Interviewer: The target is a Haloarcula protein containing a halobacterial output domain: MSKSNRRSTDGGSSPPMNVTRKQFDWSETRPSAAVTEHISAITGREQTAFAPLYETIDPEALDSLIDSSDRSTPVSISFEYAGHSVTVRSDGELVVKAPSASIGR

The starting antibody Fv, numbered sequentially along each chain, is: VH: QVQLQQWGAGLLKPSETLSLTCAVYGGSFSGYLYSWIRQPPGKGLEWIGEIDDGGSTNYNPSLKSRVTMSVDTSKNQFSLKVSSVTAADTAVYFCARAYEIFVVLTVWGKGTTVTVSS VL: QSVLTQPPSASGTPGQRVSISCSGSSSKIGSAFVWWYQQLPGTAPKLLIFGNDLRPSGVPDRFSGSKSGTSASLAISGLRSEDEADYYCAAEDGSSGGEVFGTGTKVTVL

Backbone model:
Amino acid sequence: MSKSNRRSTDGGSSPPMNVTRKQFDWSETRPSAAVTEHISAITGREQTAFAPLYETIDPEALDSLIDSSDRSTPVSISFEYAGHSVTVRSDGELVVKAPSASIGR
Amino acid sequence: QVQLQQWGAGLLKPSETLSLTCAVYGGSFSGYLYSWIRQPPGKGLEWIGEIDDGGSTNYNPSLKSRVTMSVDTSKNQFSLKVSSVTAADTAVYFCARAYEIFVVLTVWGKGTTVTVSS
Amino acid sequence: QSVLTQPPSASGTPGQRVSISCSGSSSKIGSAFVWWYQQLPGTAPKLLIFGNDLRPSGVPDRFSGSKSGTSASLAISGLRSEDEADYYCAAEDGSSGGEVFGTGTKVTVL
């Protein structure tokens, strides 16, 4: 299940992409829905294959923080979900970093 | 780089058991799902099944009654057996793997041709 | 057993754009993400597109994917002779949790 944080002991293949970036219009898509949908896209698994997002972060709180941000004050929220590092930005960008990829190659 | 190397008997008679092995080189065995896929001559790809590094399996329902997969973590290997073969089992057999949380197969073996003769 | 249907063949001349459709039952395509493999003659498949439209490192940007409703599509722009291959869509099989492959499309460069 878990991979080492490094090293060098894991010369195995990386995920198809180490980092994915996708742009959303938060007025059309809730950030919480975008997170679960994008994790499903990159893994190929249905959303039910993962623990519900609320076990990691309150989805309504996430949506509210992004929705309530002042246009002059950008907000960025980062958390770990489904083995990925997730960053939601108020400017519409969703950044998902793959599970610990082997960089030592 | 990570590579999958596969081997096994390529010529079988009807009713025999197909047995193939795939080994992981250049990387960790743990944290991945390992799959077998076959491709009859001139035809498309058919998923046979998958196995995790703990030995938990998931098989194609149409083949489940004849298929057994296993792992040997001490050798970084996983294996396929298909019992009671017929001419319909003639195909190129591929091993492949994905990260445990992915379905998408990112590393593939080169394939082993299996022919079931009369 | 679920089936993802693709046209059996597609063709174009060098420089043209070729598109390959992939369709299945609404439970397969409508709720799932699609990925694509390229299989050059005599070789194993190679991942080309995943997550409907994401391109792995090293795959040229003339390959693109899309999904709309119950149909997914792979497009090859700027067609080259080395693109002559079989192309398979794939998705998670909702009943087994494993992988289901499309019927395959042979792309010919004229």

Designer: All structures and binding outcomes here are computed predictions, not measurements.

Interviewer: The first mutant combines VL F50M, E92T and G97D. VL Phe50 rests against target Pro16, Met17 and Ile42, while VL Glu92 forms a salt bridge with target Arg45, which VL Gly97 grazes. Is it expected to keep, gain or lose binding?

Designer: It is predicted to lose binding. No reliable bound structure emerges. Losing an aromatic contact and a charge pair could both hurt, but the changes cannot be separated.

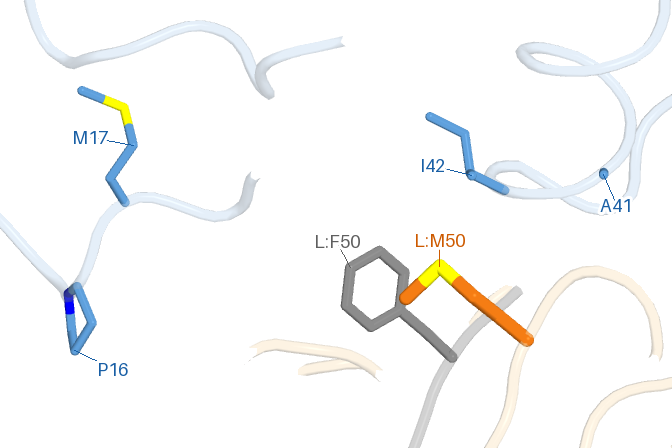
VL F50M beside target Pro16, Met17 and Ile42, with the old side chain gray, the new one orange and target residues blue. In every panel, a dashed line is a polar contact in that particular model; the text goes by what most predictions agree on, which may be fewer bonds.

Interviewer: Next come VH R97K and E100D with VL G97N. VH Arg97 hydrogen-bonds to target Ser13, and the other two positions brush target Arg45. Is this a gain-of-affinity combination?

Designer: No, it reduces predicted affinity. The binder's placement is uncertain, so contacts cannot explain why, though both VH changes preserve charge.

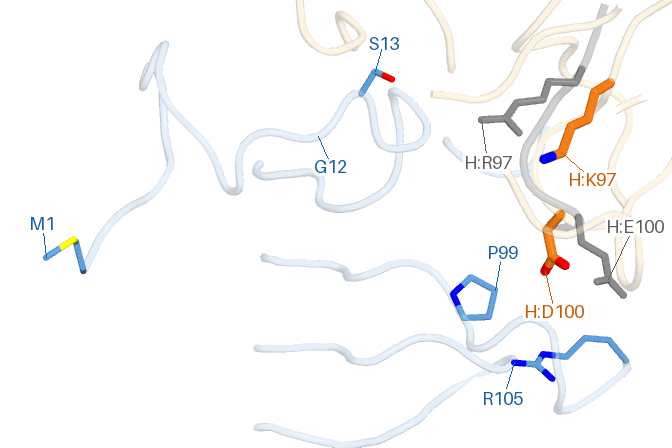
VH E100D and R97K, with target Gly12, Ser13 and Pro99.

Interviewer: Take VH R97L and I101M with VL F50L. Besides the partners of target Ser13 and Ile42, this alters VH Ile101, whose backbone bonds to target Arg45. Does it give better affinity than the running best?

Designer: No, computed affinity is poorer, with no dependable pose. Both mutants lacking the VL Phe50 ring fare worse, hinting that it matters, but neither isolates it.

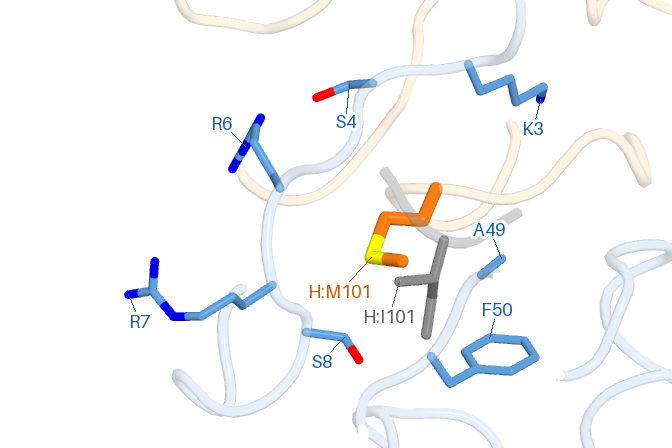
VH I101M, with target Arg6, Arg7 and Phe50.

Interviewer: What would you expect from VH Y32F, L33P and R97F? VH Tyr32 skims target Asp10, Gly12 and Ser13, VH Leu33 skims target Arg45, and VH Arg97 has its bond to target Ser13.

Designer: Expect weaker binding, so the start remains the running best. The complex is too uncertain to read. Proline might distort the first VH loop, but either other change could be responsible.

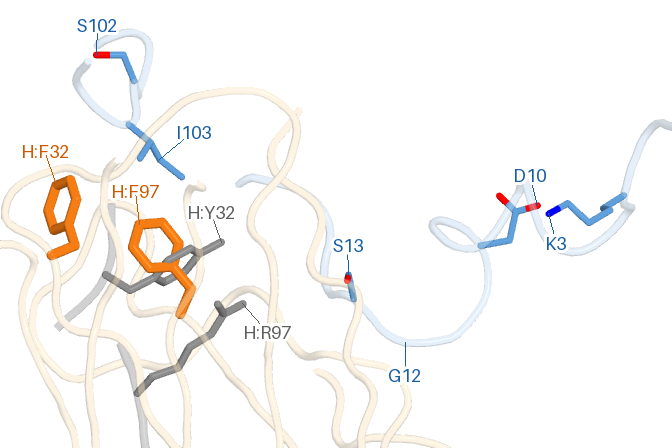
VH Y32F and R97F, with target Asp10, Gly12 and Ser13.

Interviewer: VH Val104, in the CDR-H3 loop, only just reaches target Thr43. Is V104I bad news for binding?

Designer: No, the prediction is good news, and this becomes the running best. VH Ile104 sits against target Thr43 and Gly44 and makes a backbone-to-backbone hydrogen bond with Thr43. The binder shifts, bringing VH Phe102 onto target Ile42 but breaking the bond from VL Gly51 to target Ala41. The extra carbon probably fills space that valine leaves empty.

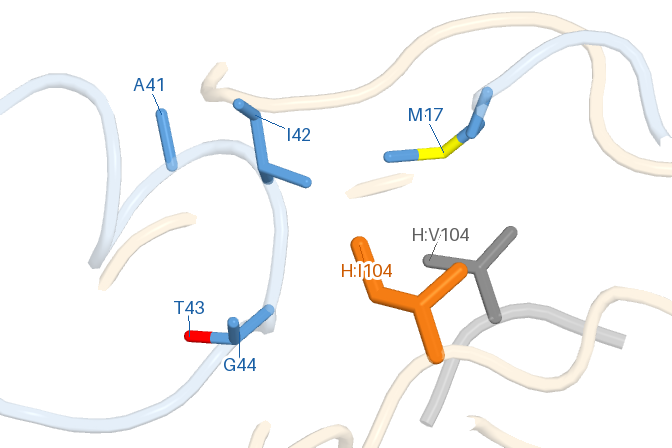
VH V104I, with target Met17, Ile42, Thr43 and Gly44.

Interviewer: VH Tyr99 now lies against target Ala98 and Pro99. Should VH Y99S keep, gain or lose binding?

Designer: It is expected to lose a great deal, and no convincing pose remains. Serine keeps a hydroxyl but presumably cannot replace the ring's reach and broad packing surface.

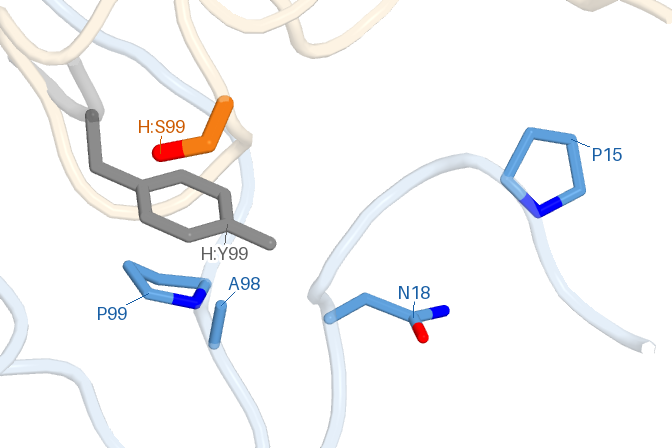
VH Y99S, with target Pro15, Asn18, Ala98 and Pro99.

Interviewer: Consider VH F102S with VL F33N. VH Phe102 contacts target Met17, Ile42, Thr43 and His84, and VL Phe33 covers target Ser40 and Ala41. Does this pair gain affinity?

Designer: Yes, predicted affinity improves greatly, and both changes carry forward. VH Ser102 hydrogen-bonds to the target's Thr43 backbone, and VL Asn33 to the side chain and backbone of target Ser40. In the shifted pose, VL Asp53 forms a salt bridge with target Lys22, though VH Ile104 loses its backbone bond. Smaller polar residues may suit the exposed backbone at this helix end, but neither change can take sole credit.

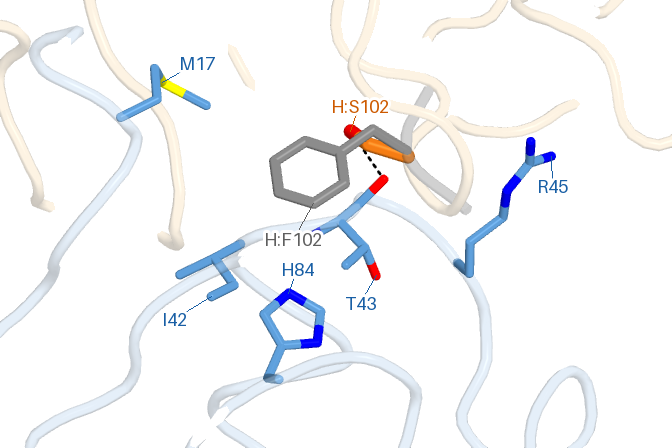
VH F102S, with target Met17, Ile42, Thr43 and His84.

Interviewer: Now VH L33D, S102K and I104L. VH Leu33 grazes target Arg45, VH Ser102 bonds to target Thr43, and VH Ile104 leans on target Thr43 and Gly44. Is affinity better than in the running best?

Designer: No, modelled affinity is far poorer, and the binding geometry is unresolved. A long lysine or a differently branched leucine might spoil the fit around target Thr43, and the aspartate may contribute too.

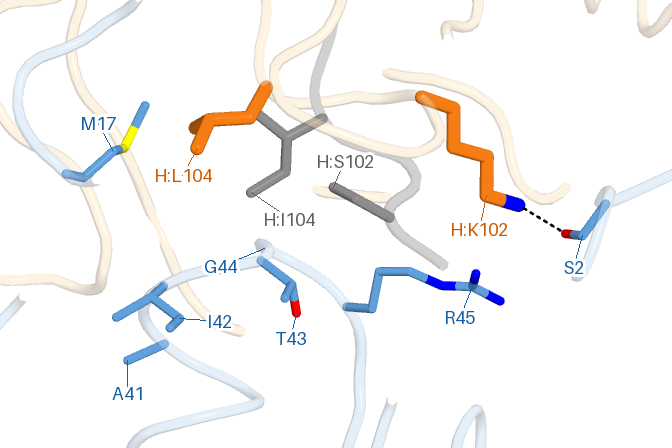
VH I104L and S102K, with target Ile42, Thr43, Gly44 and Arg45.

Interviewer: What would you expect from VH R97L and I101E with VL N33F? VH Arg97 now has no stable contact, VH Ile101 touches target His84 and bonds through its backbone to target Arg45, and VL Asn33 bonds to target Ser40.

Designer: Expect stronger binding, and all three enter the running best. VH Leu97 meets target Pro15, VH Glu101 keeps the backbone bond but leaves target His84, and VL Phe33 covers target Glu37, Ser40 and Ala41. The binder moves so that VH Val2 and Tyr32 also meet target Pro15, and VH Tyr99 bonds to that proline's backbone. Enclosing the proline may outweigh losses such as the salt bridge to target Lys22. VH R97L also appears in an earlier losing mutant, so a group's outcome is no verdict on each member.

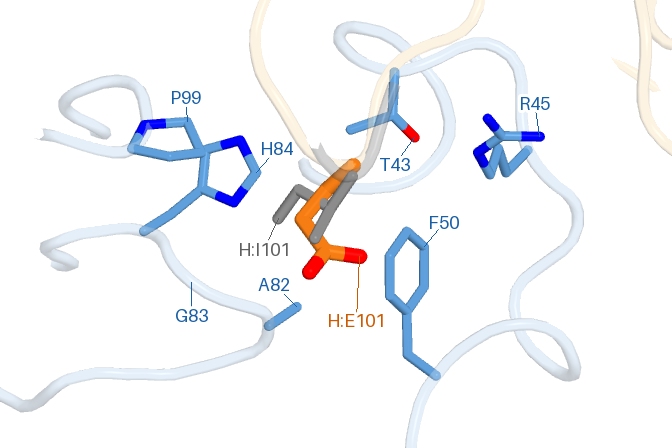
VH I101E, with target Arg45, Phe50 and His84.

Interviewer: VH E101I alone reverses one of those changes, at a residue whose only steady contact is its backbone bond to target Arg45. Is that bad news?

Designer: Yes, very bad news for predicted binding. VH Ile101 keeps the bond and regains target His84, but the pose shifts, pulling VH Val2 and Tyr32 off target Pro15 and breaking the VH Tyr99 bond there. So the glutamate itself matters. It may favor the better orientation through attraction to target Arg45, although no salt bridge appears.

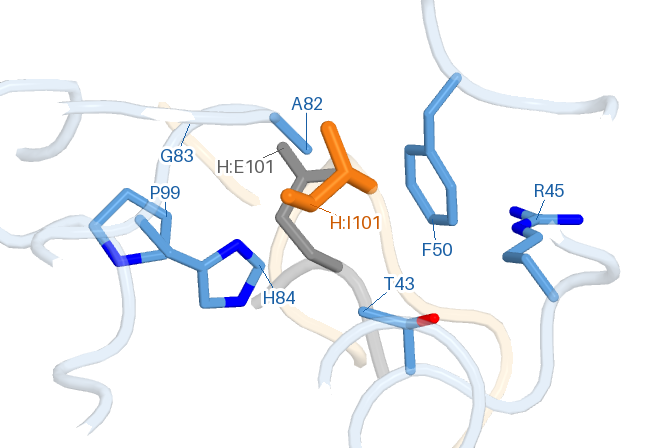
VH E101I, with target Arg45, Phe50 and His84.

Interviewer: Next are VL F33Y and E92T. VL Phe33 lies along target Glu37, Ser40 and Ala41, while VL Glu92 pairs with target Arg45 and bonds to the target's Glu46 backbone. Is binding kept, gained or lost?

Designer: Some is predicted to be lost. VL Tyr33 and Thr92 bond to the backbones of target Glu37 and Gly44, respectively, but the salt bridge goes, along with the same contacts at target Pro15. The new bonds probably fail to compensate, though either change could be at fault.

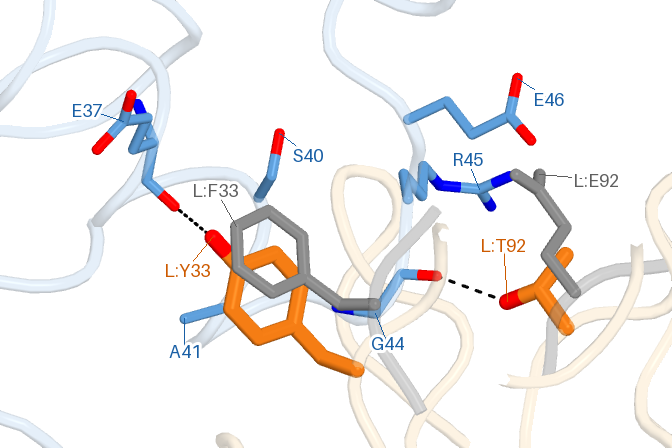
VL F33Y and E92T, with target Glu37, Gly44, Arg45 and Glu46.

Interviewer: VH Tyr99 now bonds to the backbones of target Pro15 and Asn18 and also touches target Met17 and Ala98. Is VH Y99H a gain-of-affinity change?

Designer: No, it sharply reduces computed affinity. VH His99 merely brushes target Asn18 and Pro99, and the hold on target Pro15 loosens. With serine also faring badly, the position seems to need tyrosine's full length, perhaps both ring and hydroxyl.

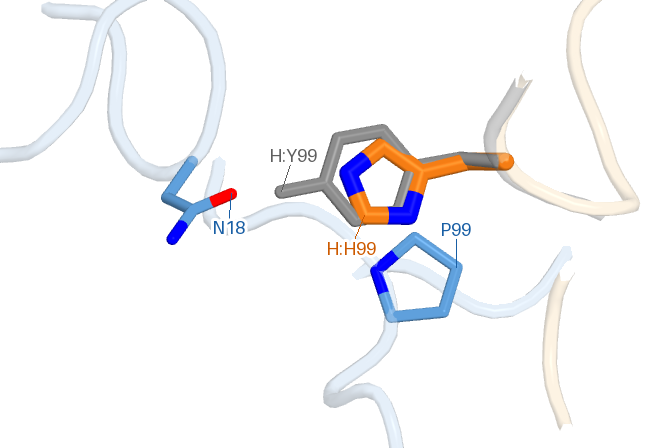
VH Y99H, with the old binder laid onto the new pose, and target Asn18 and Pro99.

Interviewer: VH Ile104 nestles among target Met17, Ile42, Thr43 and Gly44. Does VH I104F give better affinity than the running best?

Designer: No, far poorer predicted affinity. VH Phe104 trades target Met17 for Pro16, and the binder shifts, again shedding contacts with target Pro15. Isoleucine apparently fills this space, whereas a ring is bulky enough to displace the loop.

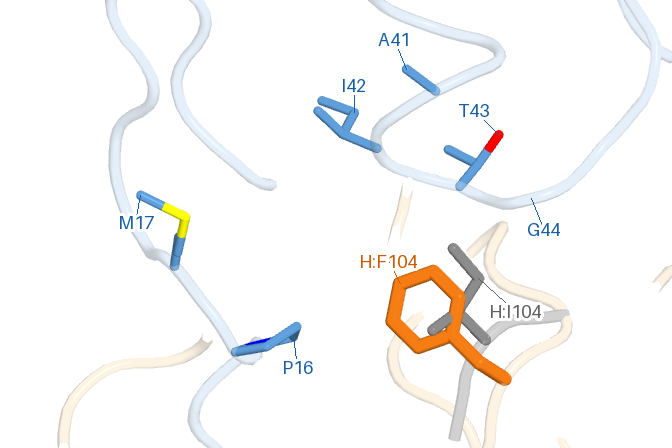
VH I104F, with target Pro16, Met17, Ile42 and Thr43.

Interviewer: VL Lys28 has no consistent contact with the target. What would you expect from VL K28V?

Designer: Expect roughly unchanged binding, so the running best stays. Valine makes no lasting contact either, which probably explains the tolerance. A hydrogen bond appears between VL Ser57 and target Asp10 without evident benefit.

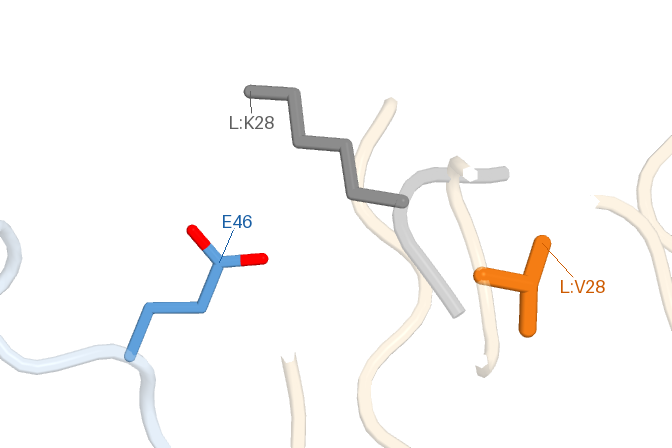
VL K28V, with target Glu46.

Interviewer: VL Arg55 also lacks a regular partner on the target. Is VL R55T bad news?

Designer: Yes, binding is predicted to weaken. Threonine has no steady contact, yet VH Val2 and Tyr32 leave target Pro15 and VH Tyr99 loses its bond there. The effect seems indirect, and local contacts do not explain it.

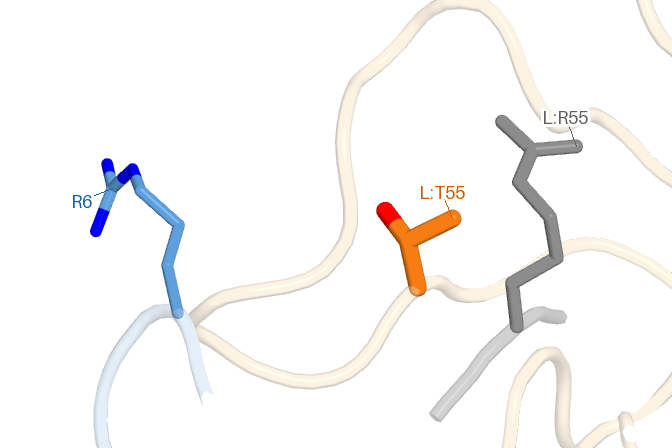
VL R55T, with target Arg6.

Interviewer: VL Leu54 lightly touches target His38. Should VL L54F keep, gain or lose binding?

Designer: It is expected to lose binding. VL Phe54 settles against target Lys22 and His38, but VH Ile104 loses target Ile42. Added contact at the rim may come at the cost of more useful central packing.

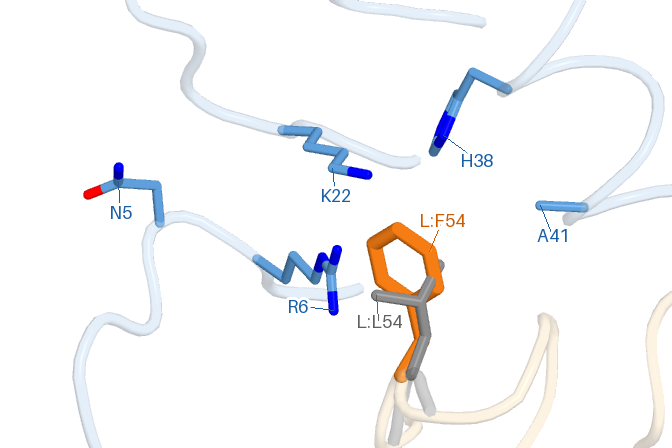
VL L54F, with target Lys22, His38 and Ala41.

Interviewer: Which design is best overall?

Designer: The one carrying VH R97L, I101E, F102S and V104I, with VL back at its starting sequence. It is predicted to bind far better than the start, with a confidently modelled interface: VH: QVQLQQWGAGLLKPSETLSLTCAVYGGSFSGYLYSWIRQPPGKGLEWIGEIDDGGSTNYNPSLKSRVTMSVDTSKNQFSLKVSSVTAADTAVYFCALAYEESVILTVWGKGTTVTVSS VL: QSVLTQPPSASGTPGQRVSISCSGSSSKIGSAFVWWYQQLPGTAPKLLIFGNDLRPSGVPDRFSGSKSGTSASLAISGLRSEDEADYYCAAEDGSSGGEVFGTGTKVTVL

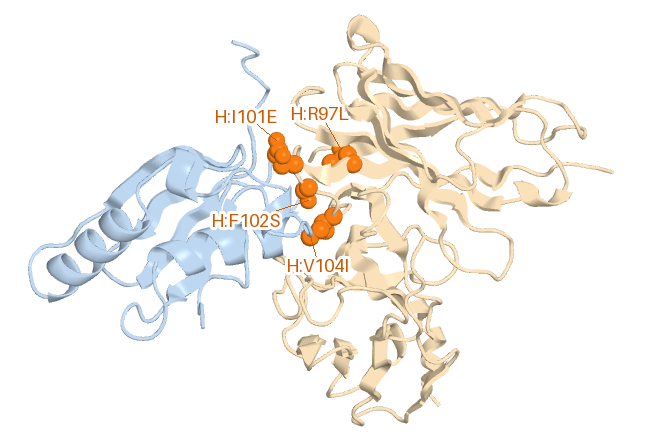
The whole final complex, with the target pale blue, the binder pale orange and side chains that differ from the start as orange spheres.

Interviewer: What does this target want from a binder?

Designer: The predictions favor a CDR-H3 that holds both the target's Pro15 to Asn18 loop and its Ile42 to Arg45 stretch. Single changes give the clearest preferences: tyrosine at VH 99 for reach and hydrogen bonding, glutamate over isoleucine at VH 101, and a medium-sized hydrophobic isoleucine at VH 104.

Combined changes give less certain support for a small polar serine at VH 102 and for leucine at VH 97, which joins VH Val2 and Tyr32 around target Pro15. They also suggest keeping aromatic VL Phe50 against target Met17 and Ile42, and acidic VL Glu92 against target Arg45. VL 33 faces the target helix, and both phenylalanine and asparagine appear there in improved mutants.

The predictions argue against shortening VH 99, putting a ring at VH 104 or VL 54, and assuming that a residue without contacts, such as VL Arg55, is free to change. Above all, they disfavor new contacts that come at the expense of the hold on target Pro15.